# Reading an antibody interface on a RelE/ParE family toxin

A phenylalanine on one of the target's helices presents its ring to the antibody's heavy chain, with polar and charged side chains close by. What should a binder place against such a mixed surface? The target is a type II toxin-antitoxin system RelE/ParE family toxin from Bacteroidota, and the binder is an antibody Fv. All structures and binding outcomes here are computed predictions, with no assay behind them.

Target sequence: MKVKIHPKALATIDAISDFVESKNTKGSGRRYAMRFKATILKLAIPNIDYPVCHHPTLAQFKYSCSHFNDWVIVFKVNQNKELVVYEIIHASLLG

Starting design: VH: EVQLVQSGAEVKKPGSSVKVSCKASGGSFSSYAISWVRQAPGQGLEWMGGIMLISGSTDYAQKFQGRVTITADESTSTAYMELSSLRSEDTAVYYCARGSLTKSTYESWGQGTLVTVSS VL: NFMLTQPHSVSESPGKTVTISCTRSSGSIRSYFLYWYQQRPGSAPTTVIYRYDKRPSGVPDRFSGSIDSSSNSASLTISGLKTEDEADYYCQSFDYSLSSNVFGGGTKLTVL

In silico complex, binder last:
């Protein structure tokens, strides 16, 4: 199954990476982003039904959610059977 | 401060279709959903459906399934609702409303579009 | 699926307090957040309460929301009533089984 990351979600990972780097040792942001992207790639499991998110707007549009630390990964399988990550949101910011 | 500006009032005959536009200005287009809610004269609010702009994913109320089509054009920051096979009971004010994931509710509403269906 | 039931109308004098109820017919009122919208005559709705009890920026603190699990209902309370509060008020919640937003029938508030 092909995995795609929407440019908005990529920009969010980059911003998180920059924040982690600014608060930690040199290279920490890059390693954090690598772990983040690795977690996303592991979501791609063929022929499973992903549960919809509990969040009402995300559930309404049939999005699925996963987590990396306190970050929520919002994703959906599109018509081409590709897993697309659309949003990355800190869990404290989801209403 | 997102503003939603809708297309003007329309008068339609039974059996025809109407397409109402909703143009968003301010804020990020891809960060939100647009819902369509109508209100018949003297009646309450009725949810019709919506679109999640970042993915193009749509959802429709069962009552309107098969008659309503919701689309969006990211290049113009505009959402559209098309209602087909119009009847007199479709006479209503049609609102678009925007919601974000952080509040999970309608943050902004368009001014409304009156659609009158008469023979 | 469920319905949200509101009184058809309520009235009260300026400076007094009014409470508008919203009762969920089946399933718990706590299953999904509940929202309140104000609609003045001739105008689009605006949000006055989100997530049961939170006010958007610009909504006066005399507007408050609450829920009561025992009656399976939510309430919008408006204290210090002003003539500008005269409007229709709608509650709304999400129905997961239908993937649909459900509105209450609306309550006309008259300020006498």

HC and LC mark the binder's heavy and light chains, and residues without a prefix belong to the target. Numbering runs sequentially along each chain, not by an antibody scheme.

At the start, HC Ala33, HC Met52, HC Ser57 and HC Asp59 surround that ring, Phe61. CDR-H3 lies against Thr57 and Leu58, while CDR-L3 meets Ala59, Gln60 and Lys62. Each step makes one mutation in the baseline, the best design so far.

## CDR-H2 around Phe61

Problem: Step 1 adds a methyl group in CDR-H2. What does HC Gly50Ala do?

Solution: It is predicted to be harmful. The glycine only grazes Phe61, and with alanine the complex cannot be modelled reliably. The position may lack room for a side chain, or may need glycine's backbone freedom.

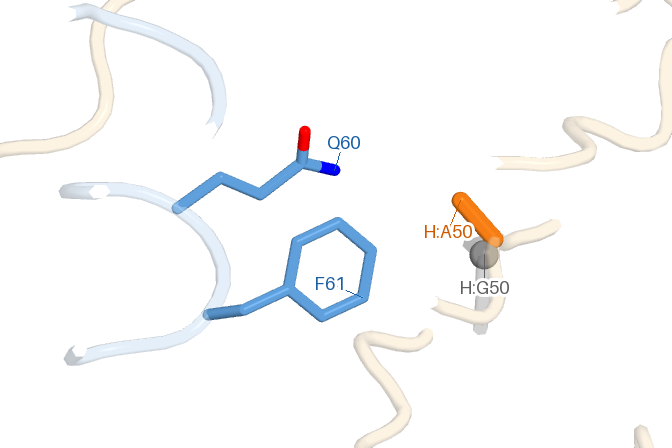
HC Gly50Ala near Gln60 and Phe61, with the old side chain in gray, the new one in orange and target residues in blue. In every panel, a dashed line is a polar contact in that particular model; some don't hold up in repeat predictions, and the text doesn't count them.

Problem: In step 2, how does an aromatic ring fare in the same loop, with HC Ser57Phe?

Solution: The calculation disfavors it. Serine rests against Phe61 and hydrogen-bonds to Lys76. The variant has no dependable placement, but phenylalanine cannot make that bond, which is one plausible cost.

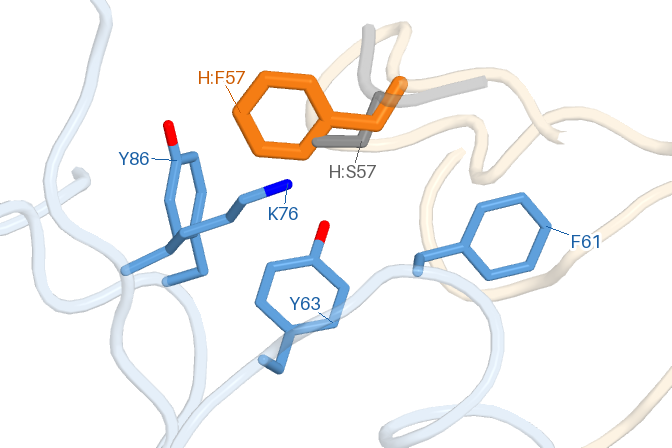
HC Ser57Phe with target Phe61, Tyr63, Lys76 and Tyr86.

Problem: Step 3 is HC Met52Tyr. What follows when a flexible side chain becomes a phenol?

Solution: This mutation is predicted to be very harmful. Methionine nestles against both Phe61 and Tyr63, whereas the tyrosine variant yields no trustworthy complex. A bendable, nonpolar chain probably fits these rings in a way that a rigid one cannot.

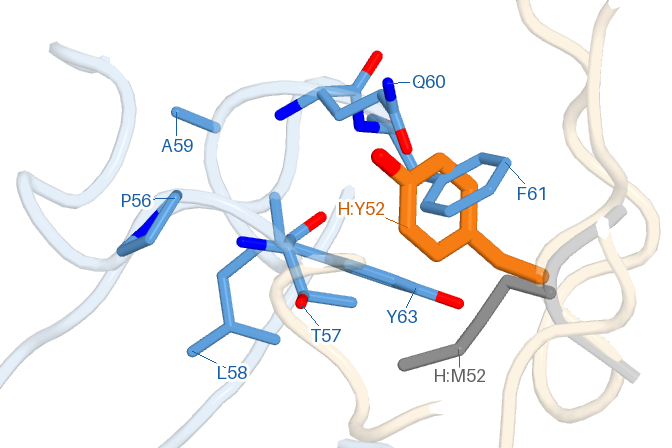
HC Met52Tyr laid onto the earlier design's pose, with target Pro56 through Phe61 and Tyr63.

Problem: What about enlarging the hydrophobic residue next door, with HC Ile51Trp in step 4?

Solution: It is disfavored by the calculation. Isoleucine has only glancing contact with Phe61, and tryptophan leaves the binding geometry uncertain. This position usually faces into the antibody domain, so the extra bulk may distort the loop.

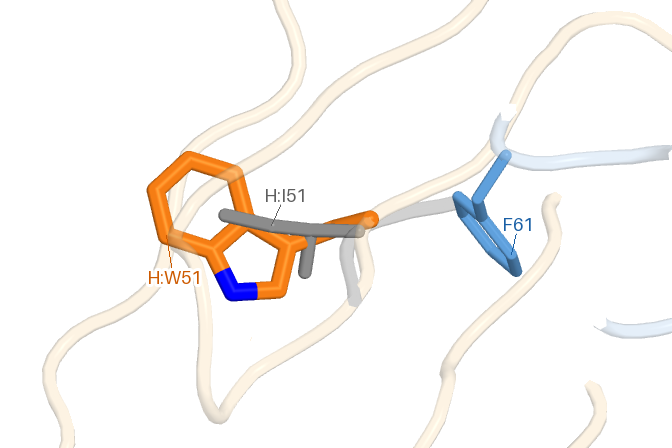
HC Ile51Trp beside target Phe61.

## Serines in the heavy-chain loops

Problem: Step 5 puts a positive charge in CDR-H3. How does HC Ser104Lys compare with the baseline?

Solution: The mutation is predicted to be harmful. Serine brushes His55, Pro56, Thr57 and Gly95, while the lysine variant cannot be positioned with confidence. Length or charge could be responsible, and these faint contacts do not say which.

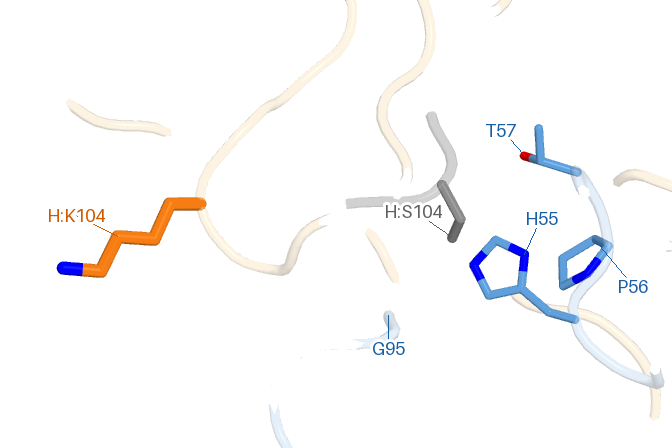
HC Ser104Lys overlaid on the earlier design's pose, with target His55, Pro56, Thr57 and Gly95.

Problem: And a positive charge in CDR-H2, with HC Ser55Arg in step 6?

Solution: The calculation disfavors this mutation. Serine hydrogen-bonds to Tyr63 and sits against both Tyr63 and Tyr86. Arginine gives no reliable model, perhaps because a long cation is poorly suited to a spot near Lys76.

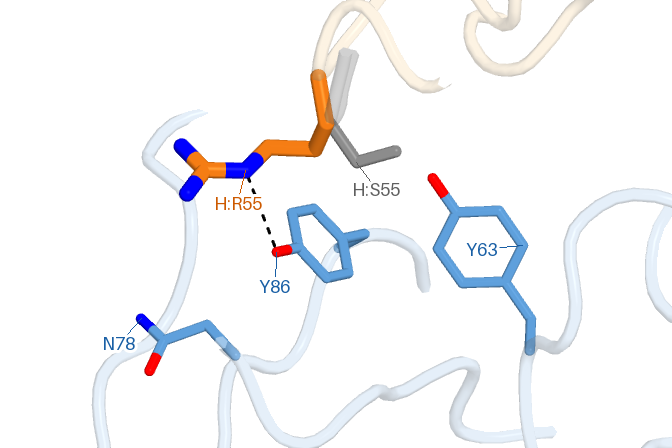
HC Ser55Arg with target Tyr63, Asn78 and Tyr86.

## CDR-L3 along the helix

Problem: What happens in step 7, when LC Phe94Val swaps a ring for a small branched side chain?

Solution: It is predicted to be harmless, ranking about level with the baseline, and is not carried forward. Phenylalanine leans on Gln60, which valine scarcely reaches. That contact seems to contribute little in this design.

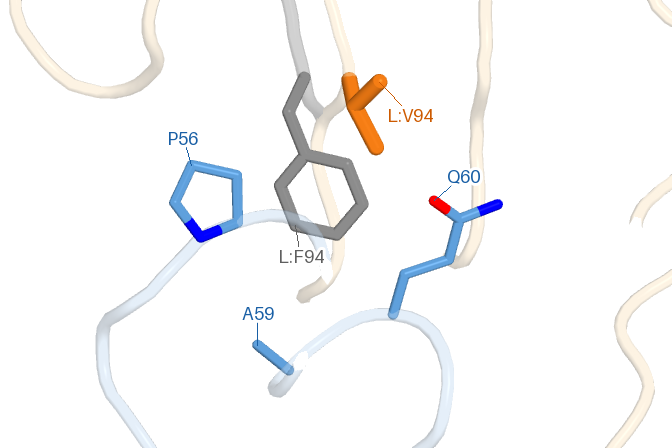
LC Phe94Val with target Pro56, Ala59 and Gln60.

Problem: Step 8 replaces another ring in this loop. How does LC Tyr96Ile fare?

Solution: It is disfavored by the calculation. Tyrosine covers Ala59, and with isoleucine the docking becomes uncertain. A broad, flat ring may suit the shallow surface over an alanine better than a branched chain does.

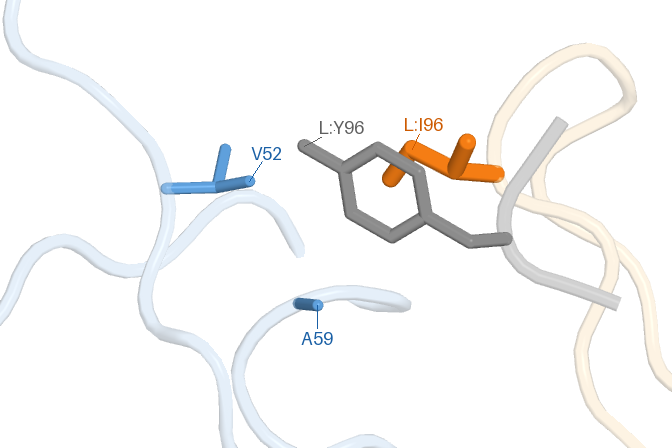
LC Tyr96Ile with target Val52 and Ala59.

## The base of CDR-H3

Problem: In step 9, HC Gly99Gln installs a polar side chain where there is none. What is the effect?

Solution: It is predicted to be helpful and joins the baseline. Glycine has no consistent target contact, while glutamine lightly touches Thr57, Gln60 and Phe61. More happens nearby. HC Ser104 gains hydrogen bonds to the side chain and backbone of Thr57, and the backbone bond to His55 passes from HC Leu101 to HC Thr102. Gly95 loses its backbone bond with HC Leu101 and its packing with LC Arg51. The benefit probably comes from reseating the loop more than from glutamine's own contacts.

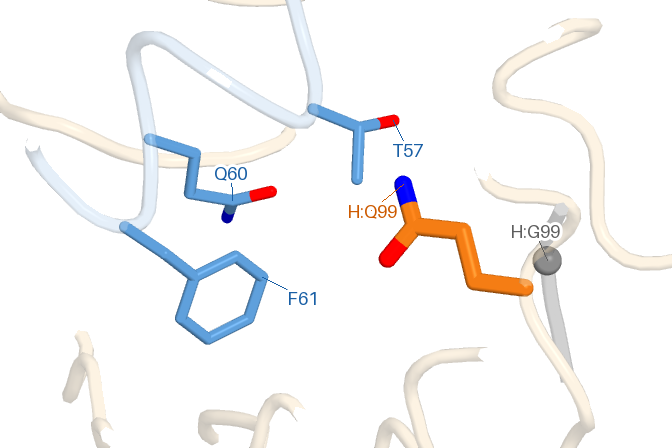
HC Gly99Gln with target Thr57, Gln60 and Phe61.

## CDR-H2 at Tyr63 and Tyr86

Problem: Step 10 places a hydrophobic side chain in CDR-H2. What comes of HC Ser55Ile?

Solution: The calculation strongly disfavors it. Isoleucine cannot reproduce serine's hydrogen bond to Tyr63, and no convincing complex emerges. Its branched bulk may also crowd Tyr63 and Tyr86.

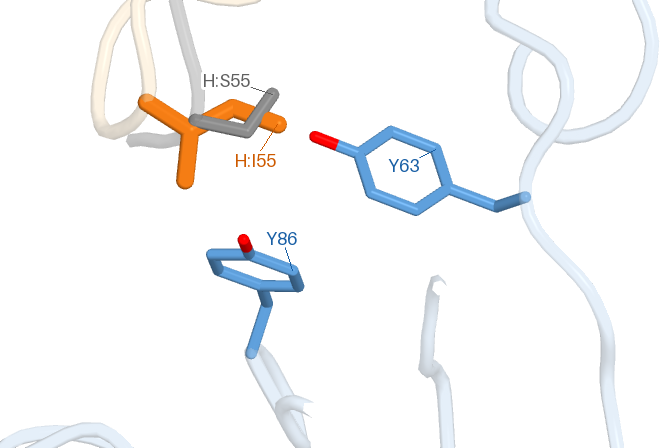
HC Ser55Ile beside target Tyr63 and Tyr86.

Problem: What if only the hydroxyl is removed, with HC Ser55Ala in step 11?

Solution: That is predicted to be harmful. Alanine still lies against both tyrosines but loses the bond to Tyr63, suggesting that a polar group matters here. CDR-H3 shifts too: among other changes, HC Leu101 leaves Ile89 and HC Ser104 loses its bond to the Thr57 backbone. The cost may therefore not be entirely local.

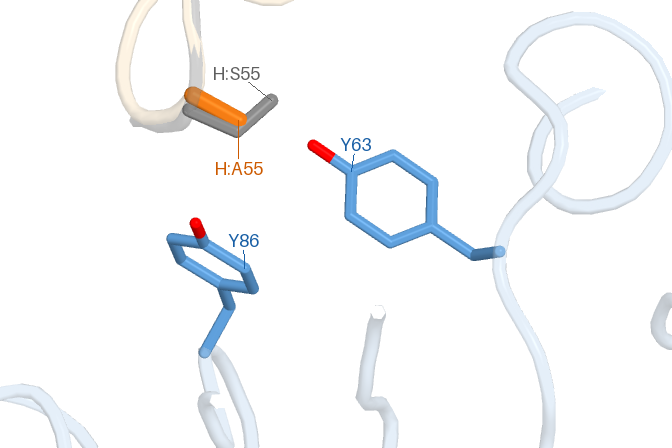
HC Ser55Ala beside target Tyr63 and Tyr86.

## CDR-L1 at Pro56

Problem: Step 12 trades a large side chain for a small one in CDR-L1. Where does LC Tyr32Ser rank?

Solution: It is favored by the calculation and is carried forward. Tyrosine presses on Pro56, whereas serine makes no lasting contact. However, LC Phe33 now settles on Pro56, LC Tyr96 reaches His55, and HC Gln99 hydrogen-bonds to Thr57. Removing one ring seems to let other residues fit more closely.

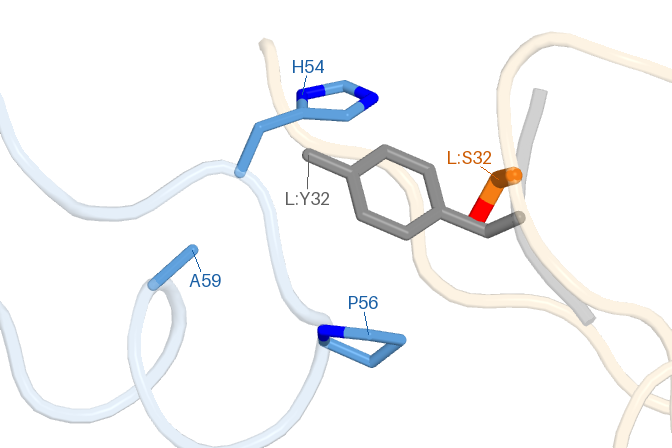
LC Tyr32Ser with target His54, Pro56 and Ala59.

## The tip of CDR-H2

Problem: How does a negative charge fare in this loop, with HC Ser55Asp in step 13?

Solution: The mutation is predicted to be helpful and enters the baseline. Aspartate keeps serine's bond to Tyr63 and its contact with both tyrosines, and adds a salt bridge to Lys76. That apparently outweighs losing the HC Ser57 contact with Phe61 and a hydrogen bond from LC Asn101 to Gln60. A preference for a short hydrogen-bond acceptor would also explain the arginine, isoleucine and alanine results.

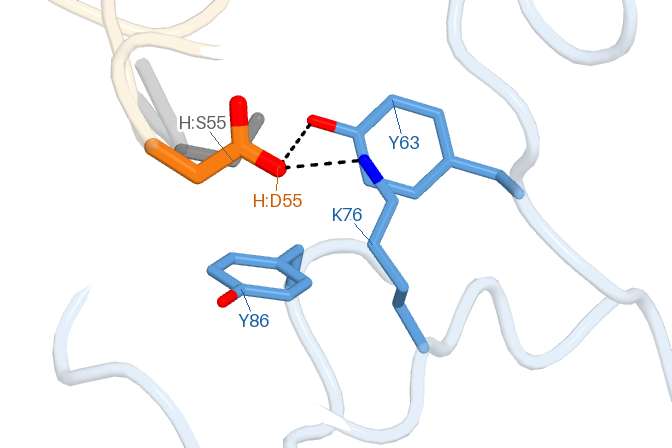
HC Ser55Asp with target Tyr63, Lys76 and Tyr86.

## The loops around His55, Pro56 and Thr57

Problem: Step 14 tries a long, uncharged side chain in CDR-H3. What does HC Ser104Met do?

Solution: It is strongly disfavored by the calculation. In this baseline, serine touches Pro56 and bonds to both the backbone and side chain of Thr57. Methionine spreads across His55 through Leu58 but gives up those bonds. The backbone bonds from HC Ser100 to Thr57 and HC Thr102 to His55 also go, as does the HC Thr102 contact with Leu93. Broader packing and a new LC Tyr96 bond to the His54 backbone seem poor compensation. Together with lysine's result, this suggests that the position needs a small residue.

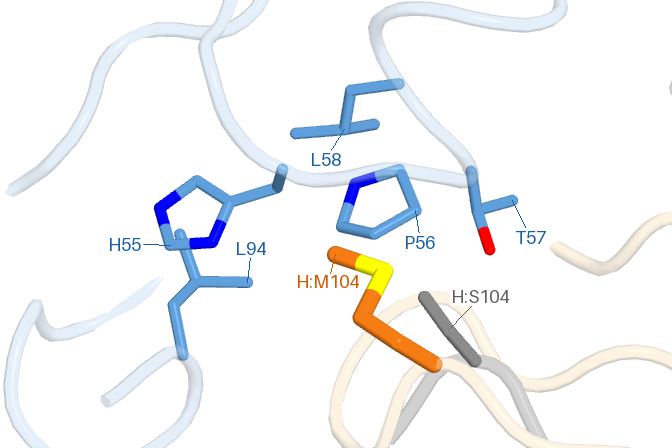
HC Ser104Met with target His55 through Leu58 and Leu94.

Problem: In step 15, LC Phe33Tyr adds a hydroxyl in CDR-L1. How does it compare?

Solution: It is predicted to be harmless but no real gain, so the baseline keeps phenylalanine. Either ring rests on Pro56, and LC Tyr96 exchanges its packing with His55 for a bond to the His54 backbone. The shared ring appears to do the work.

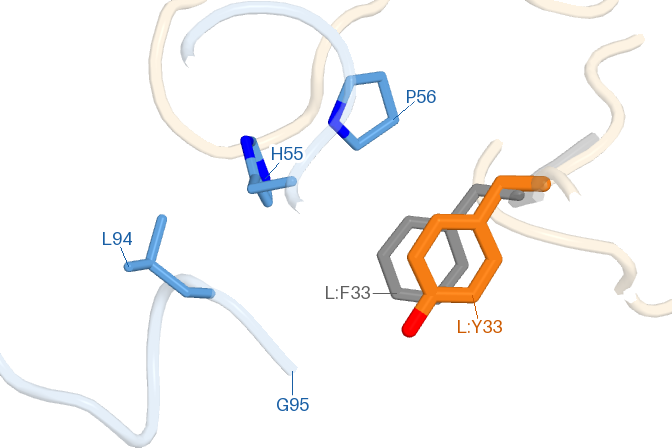
LC Phe33Tyr with target His55, Pro56, Leu94 and Gly95.

## The whole interface

The best design in the series carries HC Ser55Asp + HC Gly99Gln + LC Tyr32Ser. The calculation ranks it far above the start and models its interface confidently.

Final design: VH: EVQLVQSGAEVKKPGSSVKVSCKASGGSFSSYAISWVRQAPGQGLEWMGGIMLIDGSTDYAQKFQGRVTITADESTSTAYMELSSLRSEDTAVYYCARQSLTKSTYESWGQGTLVTVSS VL: NFMLTQPHSVSESPGKTVTISCTRSSGSIRSSFLYWYQQRPGSAPTTVIYRYDKRPSGVPDRFSGSIDSSSNSASLTISGLKTEDEADYYCQSFDYSLSSNVFGGGTKLTVL

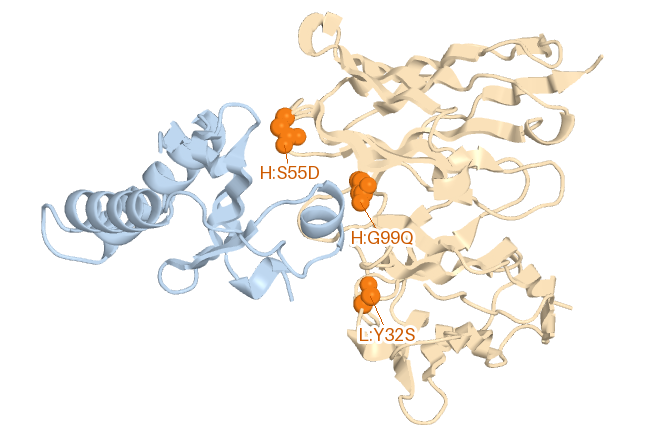
The whole final complex, with the target in pale blue, the binder in pale orange and side chains that differ from the start as orange spheres.

What, then, does this target want? Around Phe61 and Tyr63, the predictions favor flexible, nonpolar HC Met52 with short polar neighbors. HC Asp55 engages both Tyr63 and Lys76, and HC Ser57 also bonds to Lys76.

From His55 to Gln60, they favor a hydrogen-bond network centered on Thr57, built from HC Gln99, HC Ser104 and the CDR-H3 backbone. The light chain supplies rings over Pro56 and Ala59, notably LC Phe33 and LC Tyr96, alongside a small residue at LC position 32. LC position 33 accepts tyrosine too, and LC position 94 tolerates valine, at least in the starting design.

The predictions argue against extra bulk at HC positions 50 and 51, aromatic rings at HC positions 52 and 57, nonpolar or positive residues at HC position 55, long side chains at HC position 104, and isoleucine in place of the LC Tyr96 ring.